The target was a bacterial two-component system response regulator.

Target sequence: MDIKRSLLIIDDEPSITKILEHFLKKDFNVIIKSDGSEGMLWLEEGNHADLIIADLHMPNLSGKEFLKVTKASNLYSEIPIIILSGSDESSERIQCLNLGADDFMVKPFNPMEVHAKINAILRRAKRYS

Starting nanobody, numbered sequentially rather than by an antibody scheme: QLQLVETGGGLVKPGGSLRLSCVVSGFTDIISSFAWVRQAPGKELEWVSDIIPIVDLTRYADSVKGRFTISTDNAKNTLYLQMSSLKPEDTAVYYCARGKAQIFHEYDYWGQGTQVTVSS

This is the structural model for those sequences.
């Protein structure tokens, strides 16, 4: 029996997190946190994530701040991160990618596309790890 | 195209109950949210409640929490609003509306509305 990969999803909108969980839980272990500080604490408690999906605009620790902190860490910098945004402004997309995000996706998203992007990213991460 | 048709409005005494129905027909390839939005005479539109049927996620305006229940019957493509403990201030035209589940309070399809009057 194959062990499922773990996804940490950080978003304070229940509609987003419930939709993602609904479509991803069949193939992944899904962990939901409502802000970047809770996500960071969960990681600091020694929990494992194979990939992180983080909302760009969150209370307490924004998606950009979360991205900066994780990518500066020797412990977490190799975890792939997808940033999720309510707007498709080029400046925000470029900033997130330059900060080390592996992808940037705009709401509303197609959950099947999210699933495909997760798999593509995890294949690349395996080849380079 | 998506169509929404509301029924079930009427005259009811304070403290009474009504159930509104919204029959949804047509095709869409997005994950939908459905809402009840009301407009009292001379007032602006007021969001009442919404639901994302695929995950059964419901939300309510503070003014109706505990009195109104939103639900769906997937077999009949029907959205309901069960209203209880009705007050004169609930008098309004009630509209059923559809939006994208990931974007709240933005609706691209609307029904014609059904009148609810709460009066002695």
């Amino acid at each position: 029996m194959d062990i499922k990969r773990s996804l940490l999803i950080i978003d304070d909108e229940p509609s987003i997190t419930k939709i993602l969980e609904h479509f991803l839980k069949k193939d992944f272990n899904v962990i939901i946190k409502s802000d970047g500080s809770e996500g960071m604490l969960w990681l600091e408690e020694g929990n494992h994530a194979d990939l992180i999906i983080a909302d760009l605009h969150m209370p307490n620790l924004s998606g950009k701040e979360f991205l900066k902190v994780t990518k500066a860490s020797n412990l977490y910098s190799e975890i792939p991160i997808i940033i999720l945004s309510g707007s498709d402004e080029s400046s925000e997309r470029i900033q997130c990618l330059n900060l080390g995000a592996d992808d940037f996706m705009v709401k509303p998203f197609n959950p099947m596309e999210v699933h495909a992007k997760i798999n593509a990213i995890l294949r690349r991460a395996k080849r380079y790890s | 195209q998506l169509q929404l048709v509301e029924t079930g409005g009427g005259l009811v005494k304070p403290g009474g109950s009504l159930r509104l129905s919204c029959v949804v027909s047509g095709f869409t390839d997005i994950i939908s949210s459905f809402a009840w939005v009301r407009q009292a005479p001379g007032k602006e539109l007021e969001w009442v409640s919404d639901i994302i049927p695929i995950v059964d996620l419901t939300r309510y305006a503070d003014s109706v929490k505990g009195r109104f229940t939103i639900s769906t019957d997937n077999a009949k493509n029907t959205l309901y609003l069960q209203m209880s403990s009705l007050k004169p201030e609930d008098t309004a035209v009630y509209y059923c509306a559809r939006g994208k589940a990931q974007i709240f309070h933005e609706y691209d399809y609307w029904g014609q509305g059904t009148q609810v009057t709460v009066s002695s």

All structures and effects on binding were predicted by a model, not measured.

Step 1 was Ile103Trp in the nanobody's CDR3, where the isoleucine rested against the target's Pro108. The variant scored below the starting design, which remained the baseline. The model could not place it on the target with confidence, so there were no reliable new contacts to interpret. The bulky indole may have needed more room than was available beside the proline.

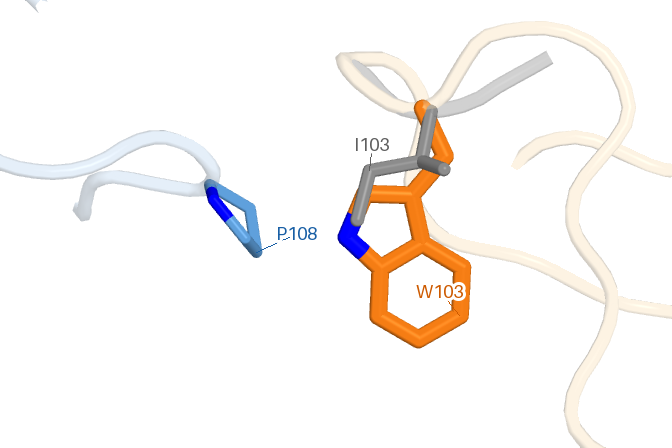
Ile103Trp beside target Pro108, with the old side chain in gray, the new one in orange and the target in blue, as in all the close-ups. Here and below, any dashes link polar atoms that lie close in one sampled model; the discussion ignores those that don't recur across predictions.

Step 2, Ile103Val, shortened the same side chain at its contact with target Pro108. The mutation was predicted to be harmless but no improvement, and Ile103 stayed. Valine still reached the proline, which suggested that the extra carbon of isoleucine contributed little.

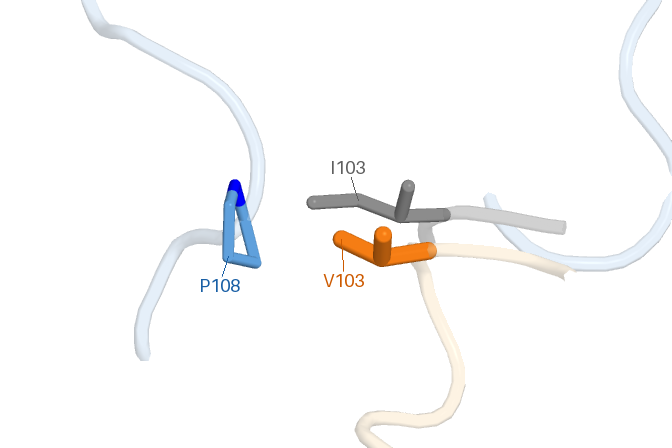
Ile103Val next to the target's Pro108.

Step 3 introduced Leu57Tyr in CDR2, replacing a leucine that lay against Pro14, Ser15 and Lys18 on a target helix. By the model, this variant was more likely to bind, and it became the baseline. Tyrosine touched the same residues, while the binder's Phe104 lost its contact with target Glu13. The contacts alone did not explain the gain, though a broad aromatic ring may have covered this stretch of helix more fully.

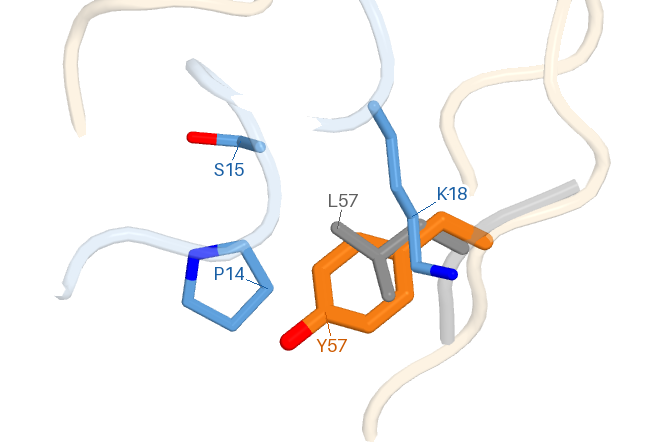
Leu57Tyr with target residues Pro14, Ser15 and Lys18.

In step 4, Ile54Tyr replaced a CDR2 isoleucine that sat against the rings of the target's His22 and Phe23. The mutation was expected to reduce affinity sharply and was dropped. No dependable model of the complex emerged. One possible reading was that these rings accommodated a compact aliphatic neighbor but left too little space for a longer, rigid phenol.

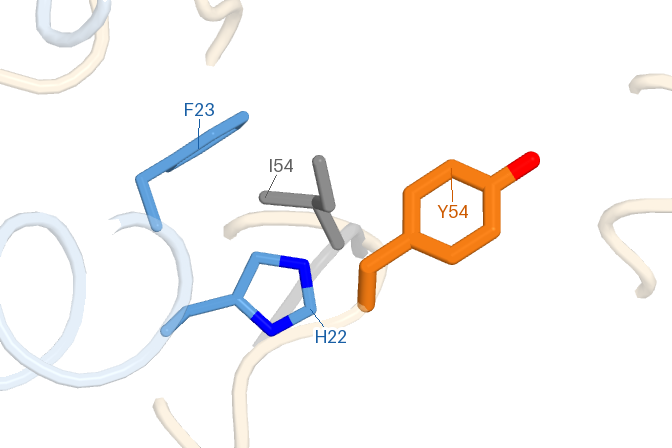
Ile54Tyr alongside His22 and Phe23 of the target.

Step 5 was Phe104Lys, at a CDR3 position that had no consistent contact with the target in the baseline. It scored far above the baseline and was carried forward together with Tyr57. The lysine lay against Glu13, in a target loop, and formed a salt bridge with it. The gain probably came from trading an unengaged hydrophobic ring for a flexible, positively charged side chain that could reach the carboxylate.

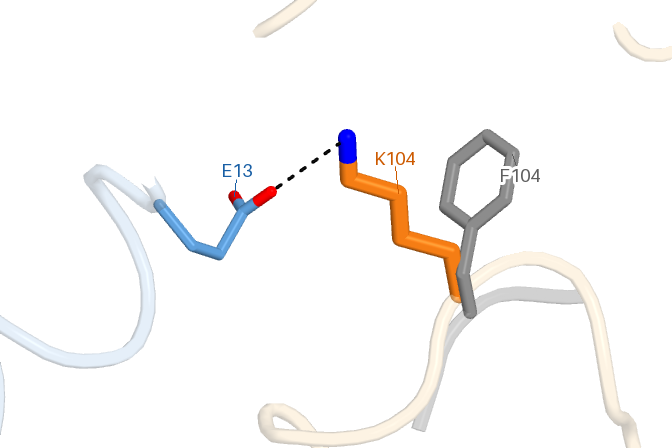
Phe104Lys and the target's Glu13.

Step 6, Ile52Gln, changed a CDR2 residue that touched target Ser15. The model rated this variant far less likely to bind, so Ile52 was retained. Glutamine contacted target Ile19 instead, and other contacts shifted too: binder Ile30 took over from Ile31 against target Phe23, and the backbone of binder Ala101 gained a hydrogen bond to Ser15. A longer, polar side chain seemed to have disturbed how the loops sat on the helix, at a cost the new contacts did not repay.

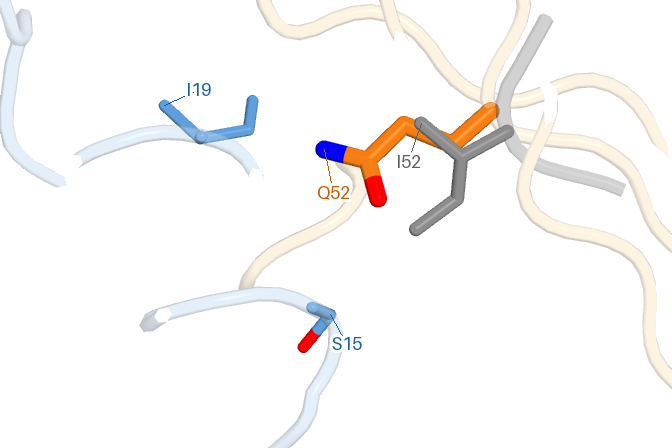
Ile52Gln with target Ser15 and Ile19.

Step 7 applied Tyr57Asp to the CDR2 ring that covered the target's Pro14, Ser15 and Lys18. This was predicted to be very harmful, and the tyrosine stayed. Aspartate made a salt bridge with Lys18 but no longer touched Pro14 or Ser15. A charge pair, which requires both partners to shed some water, was apparently a poor substitute for broad contact with the helix.

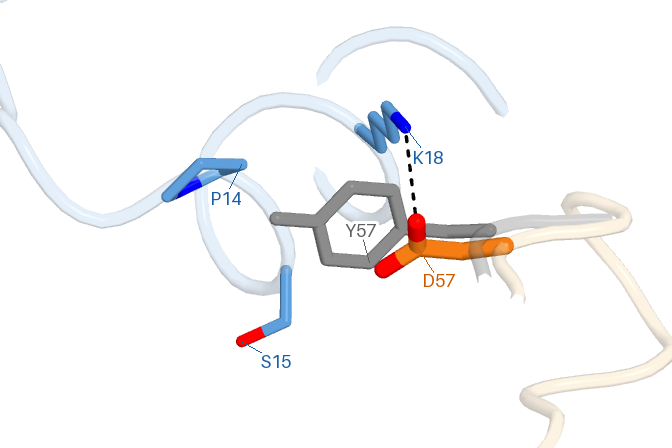
Tyr57Asp near Pro14, Ser15 and Lys18 on the target.

Step 8 was Gln102Arg in CDR3. The glutamine nestled among the target's Ile16, Pro108 and Phe109 and hydrogen-bonded to the Phe109 backbone. The variant scored far below the baseline and was set aside. Its position on the target was too uncertain for contacts to be assigned. Arginine was plausibly too long, and its charge too costly to bury, in such a nonpolar site.

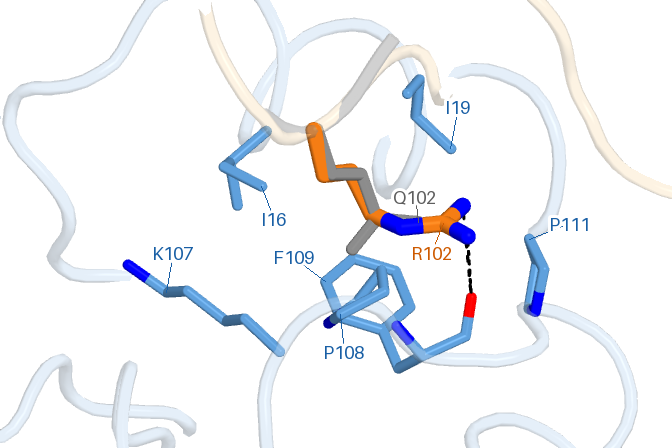
Gln102Arg with the surrounding target residues, including Ile16, Pro108 and Phe109.

In step 9, Gln102Met replaced the same glutamine, with its contacts to target Ile16, Pro108 and Phe109 and its backbone hydrogen bond. Reduced affinity was expected, and the baseline kept Gln102. Methionine held on to those neighbors and also reached target Ile19, but the hydrogen bond was gone. This suggested that the amide's bond to the backbone was worth more than additional hydrophobic contact.

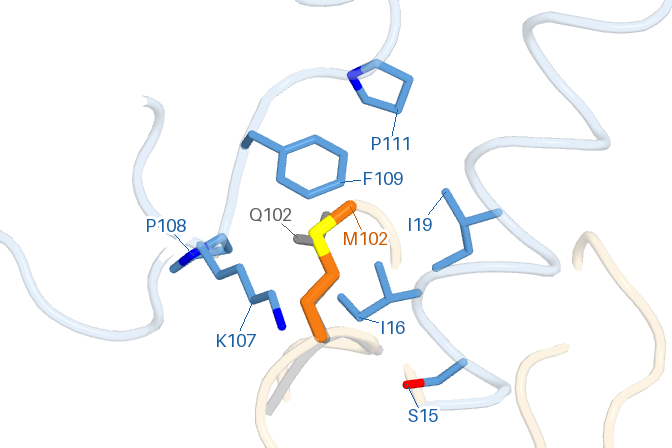
Gln102Met amid target residues that include Ile16, Ile19, Pro108 and Phe109.

Step 10, Lys100Arg, exchanged a CDR3 lysine that only grazed target Pro108. The variant scored about level with the baseline and was not adopted. Arginine settled more fully against the proline while keeping the positive charge. That closer contact seemed to add little, as might be expected at the edge of an interface.

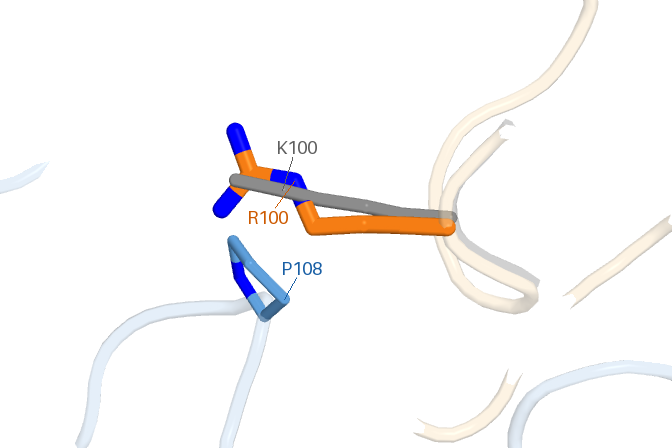
Lys100Arg beside Pro108 of the target.

Step 11 made Ser33Arg in CDR1, where the serine had no stable partner on the target. The mutation was predicted to be helpful, and Arg33 joined Tyr57 and Lys104 in the baseline. The arginine formed a hydrogen bond with target Ser15. Its length probably let it span a gap that serine could not, bringing the donor groups of its guanidinium up to the helix.

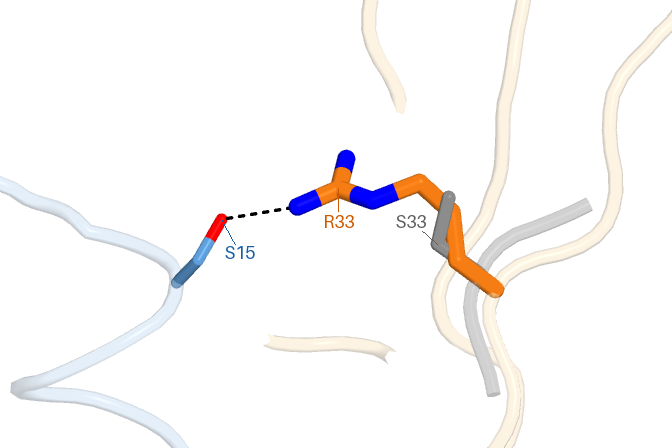
Ser33Arg and target Ser15.

Step 12 was Lys104Phe, which put the starting residue back in place of the lysine paired with target Glu13. By the model, the variant was less likely to bind, so Lys104 remained. Phenylalanine did touch Glu13 in this background, but it could not form a salt bridge. Together with step 5, this pointed to complementary charge as the source of lysine's advantage, with or without Arg33.

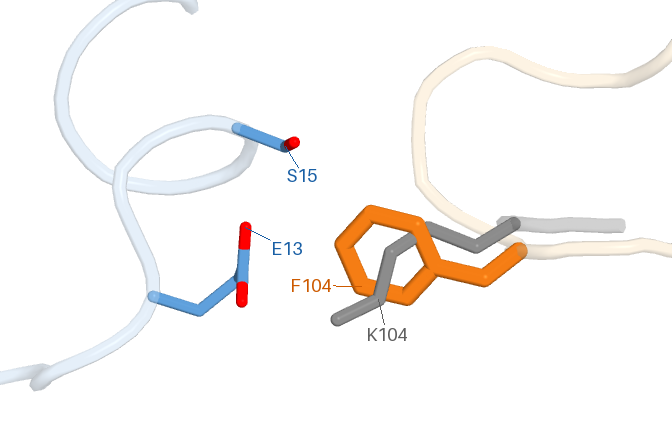
Lys104Phe with the target's Glu13 and Ser15.

Step 13 repeated Gln102Met, now on the baseline containing Arg33. The glutamine still touched target Ile16, Pro108 and Phe109 and bonded to the Phe109 backbone. The mutation was predicted to be harmful here too and was not kept. Methionine again added contact with target Ile19 while giving up the backbone bond, and the binder's Arg33 also lost its hydrogen bond to target Ser15. Gln102 may therefore have helped to position neighboring parts of the interface.

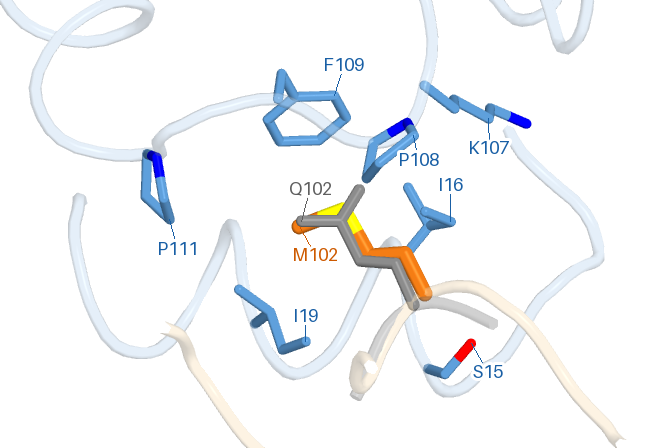
Gln102Met in the Arg33 background, with target residues including Ser15, Ile16, Ile19, Pro108 and Phe109.

In step 14, Arg33Lys altered the CDR1 residue that hydrogen-bonded to target Ser15. It scored below the baseline, and the arginine was retained. Lysine made no lasting contact with the target. Positive charge alone appeared insufficient here, and the bond probably depended on arginine's greater reach and wider spread of donors.

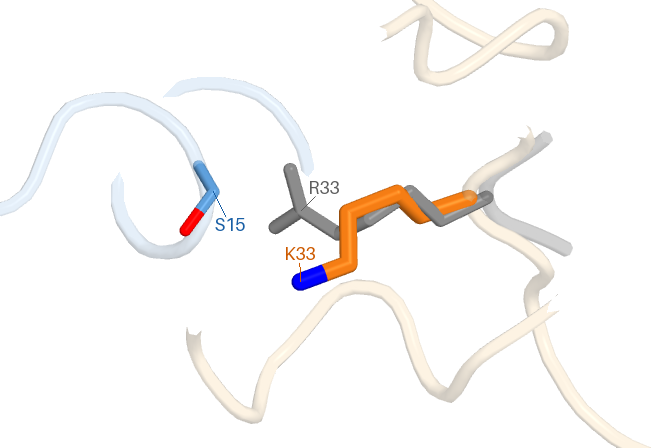
Arg33Lys near the target's Ser15.

Step 15, Val55Ile, added a carbon to a CDR2 valine that lay against target Lys18 and His22. The change was expected to reduce affinity, leaving Val55 in place. Isoleucine kept both neighbors and also touched target Ile19, so the contacts offered no clear reason for the decline. The larger side chain may have crowded a spot that valine already filled.

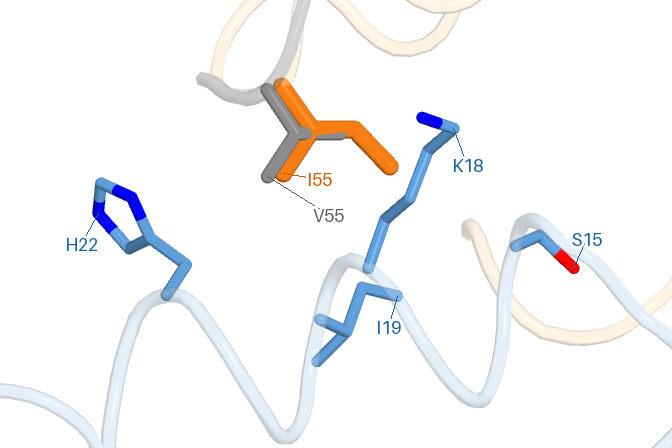
Val55Ile with target Ser15, Lys18, Ile19 and His22.

Step 16 was Tyr57Thr, at the tyrosine lying across the target's Pro14, Ser15 and Lys18. The model found this variant far less likely to bind, and the baseline was unchanged. Threonine only brushed Lys18 and lost the other contacts. As with aspartate, a short side chain seemed unable to cover the patch that leucine and tyrosine both spanned.

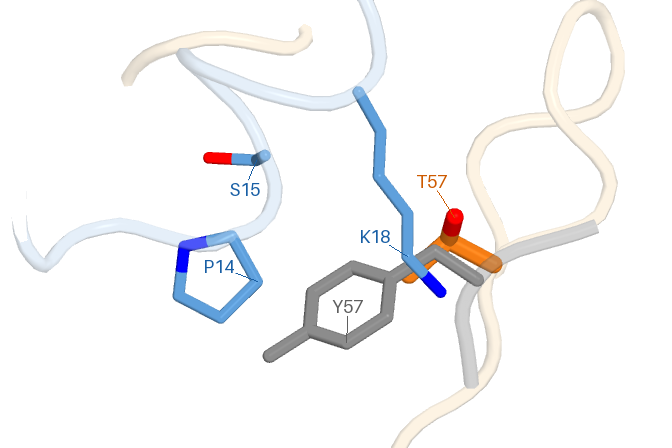
Tyr57Thr beside the target's Pro14, Ser15 and Lys18.

The best design of the series was Ser33Arg/Leu57Tyr/Phe104Lys. It scored far above the starting nanobody, and its interface was predicted with confidence.

Final sequence: QLQLVETGGGLVKPGGSLRLSCVVSGFTDIISRFAWVRQAPGKELEWVSDIIPIVDYTRYADSVKGRFTISTDNAKNTLYLQMSSLKPEDTAVYYCARGKAQIKHEYDYWGQGTQVTVSS

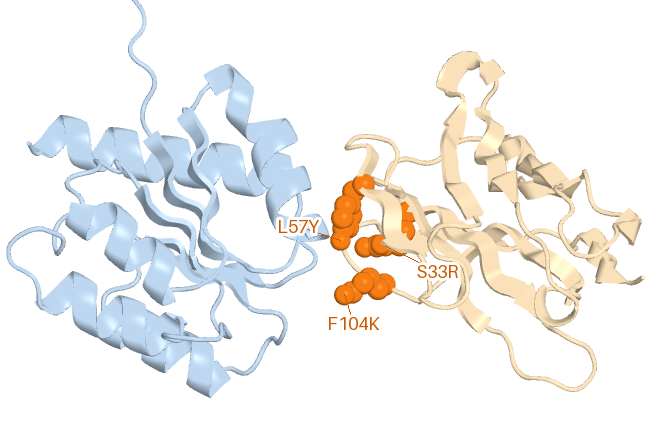
The whole final complex, with the target in pale blue, the binder in pale orange and the side chains of Ser33Arg/Leu57Tyr/Phe104Lys as orange spheres.

Overall, the predictions favored a binder that covered the target helix from Pro14 to Phe23 with well-fitted, largely nonpolar side chains. Binder position 57 needed enough bulk to span target Pro14, Ser15 and Lys18, and tyrosine did best of the residues tried. Compact aliphatic residues were preferred nearby: Ile52 against target Ser15, Ile54 against His22 and Phe23, and Val55 against Lys18 and His22. Binder Ile31 touched target Phe23 and Pro111, although its importance was not tested. At position 103, isoleucine or valine served about equally against target Pro108.

The predictions also favored specific polar partners: binder Gln102 for the backbone of target Phe109, Lys104 for the charge of Glu13, and Arg33 for a hydrogen bond to Ser15. The changes to avoid, by the model, were large aromatics at 54 or 103, short polar residues at 57, glutamine at 52, extra bulk at 55, and replacements that gave up any of those polar bonds. Added contact, as with Arg100, Met102 or Ile55, was not in itself enough to improve predicted binding.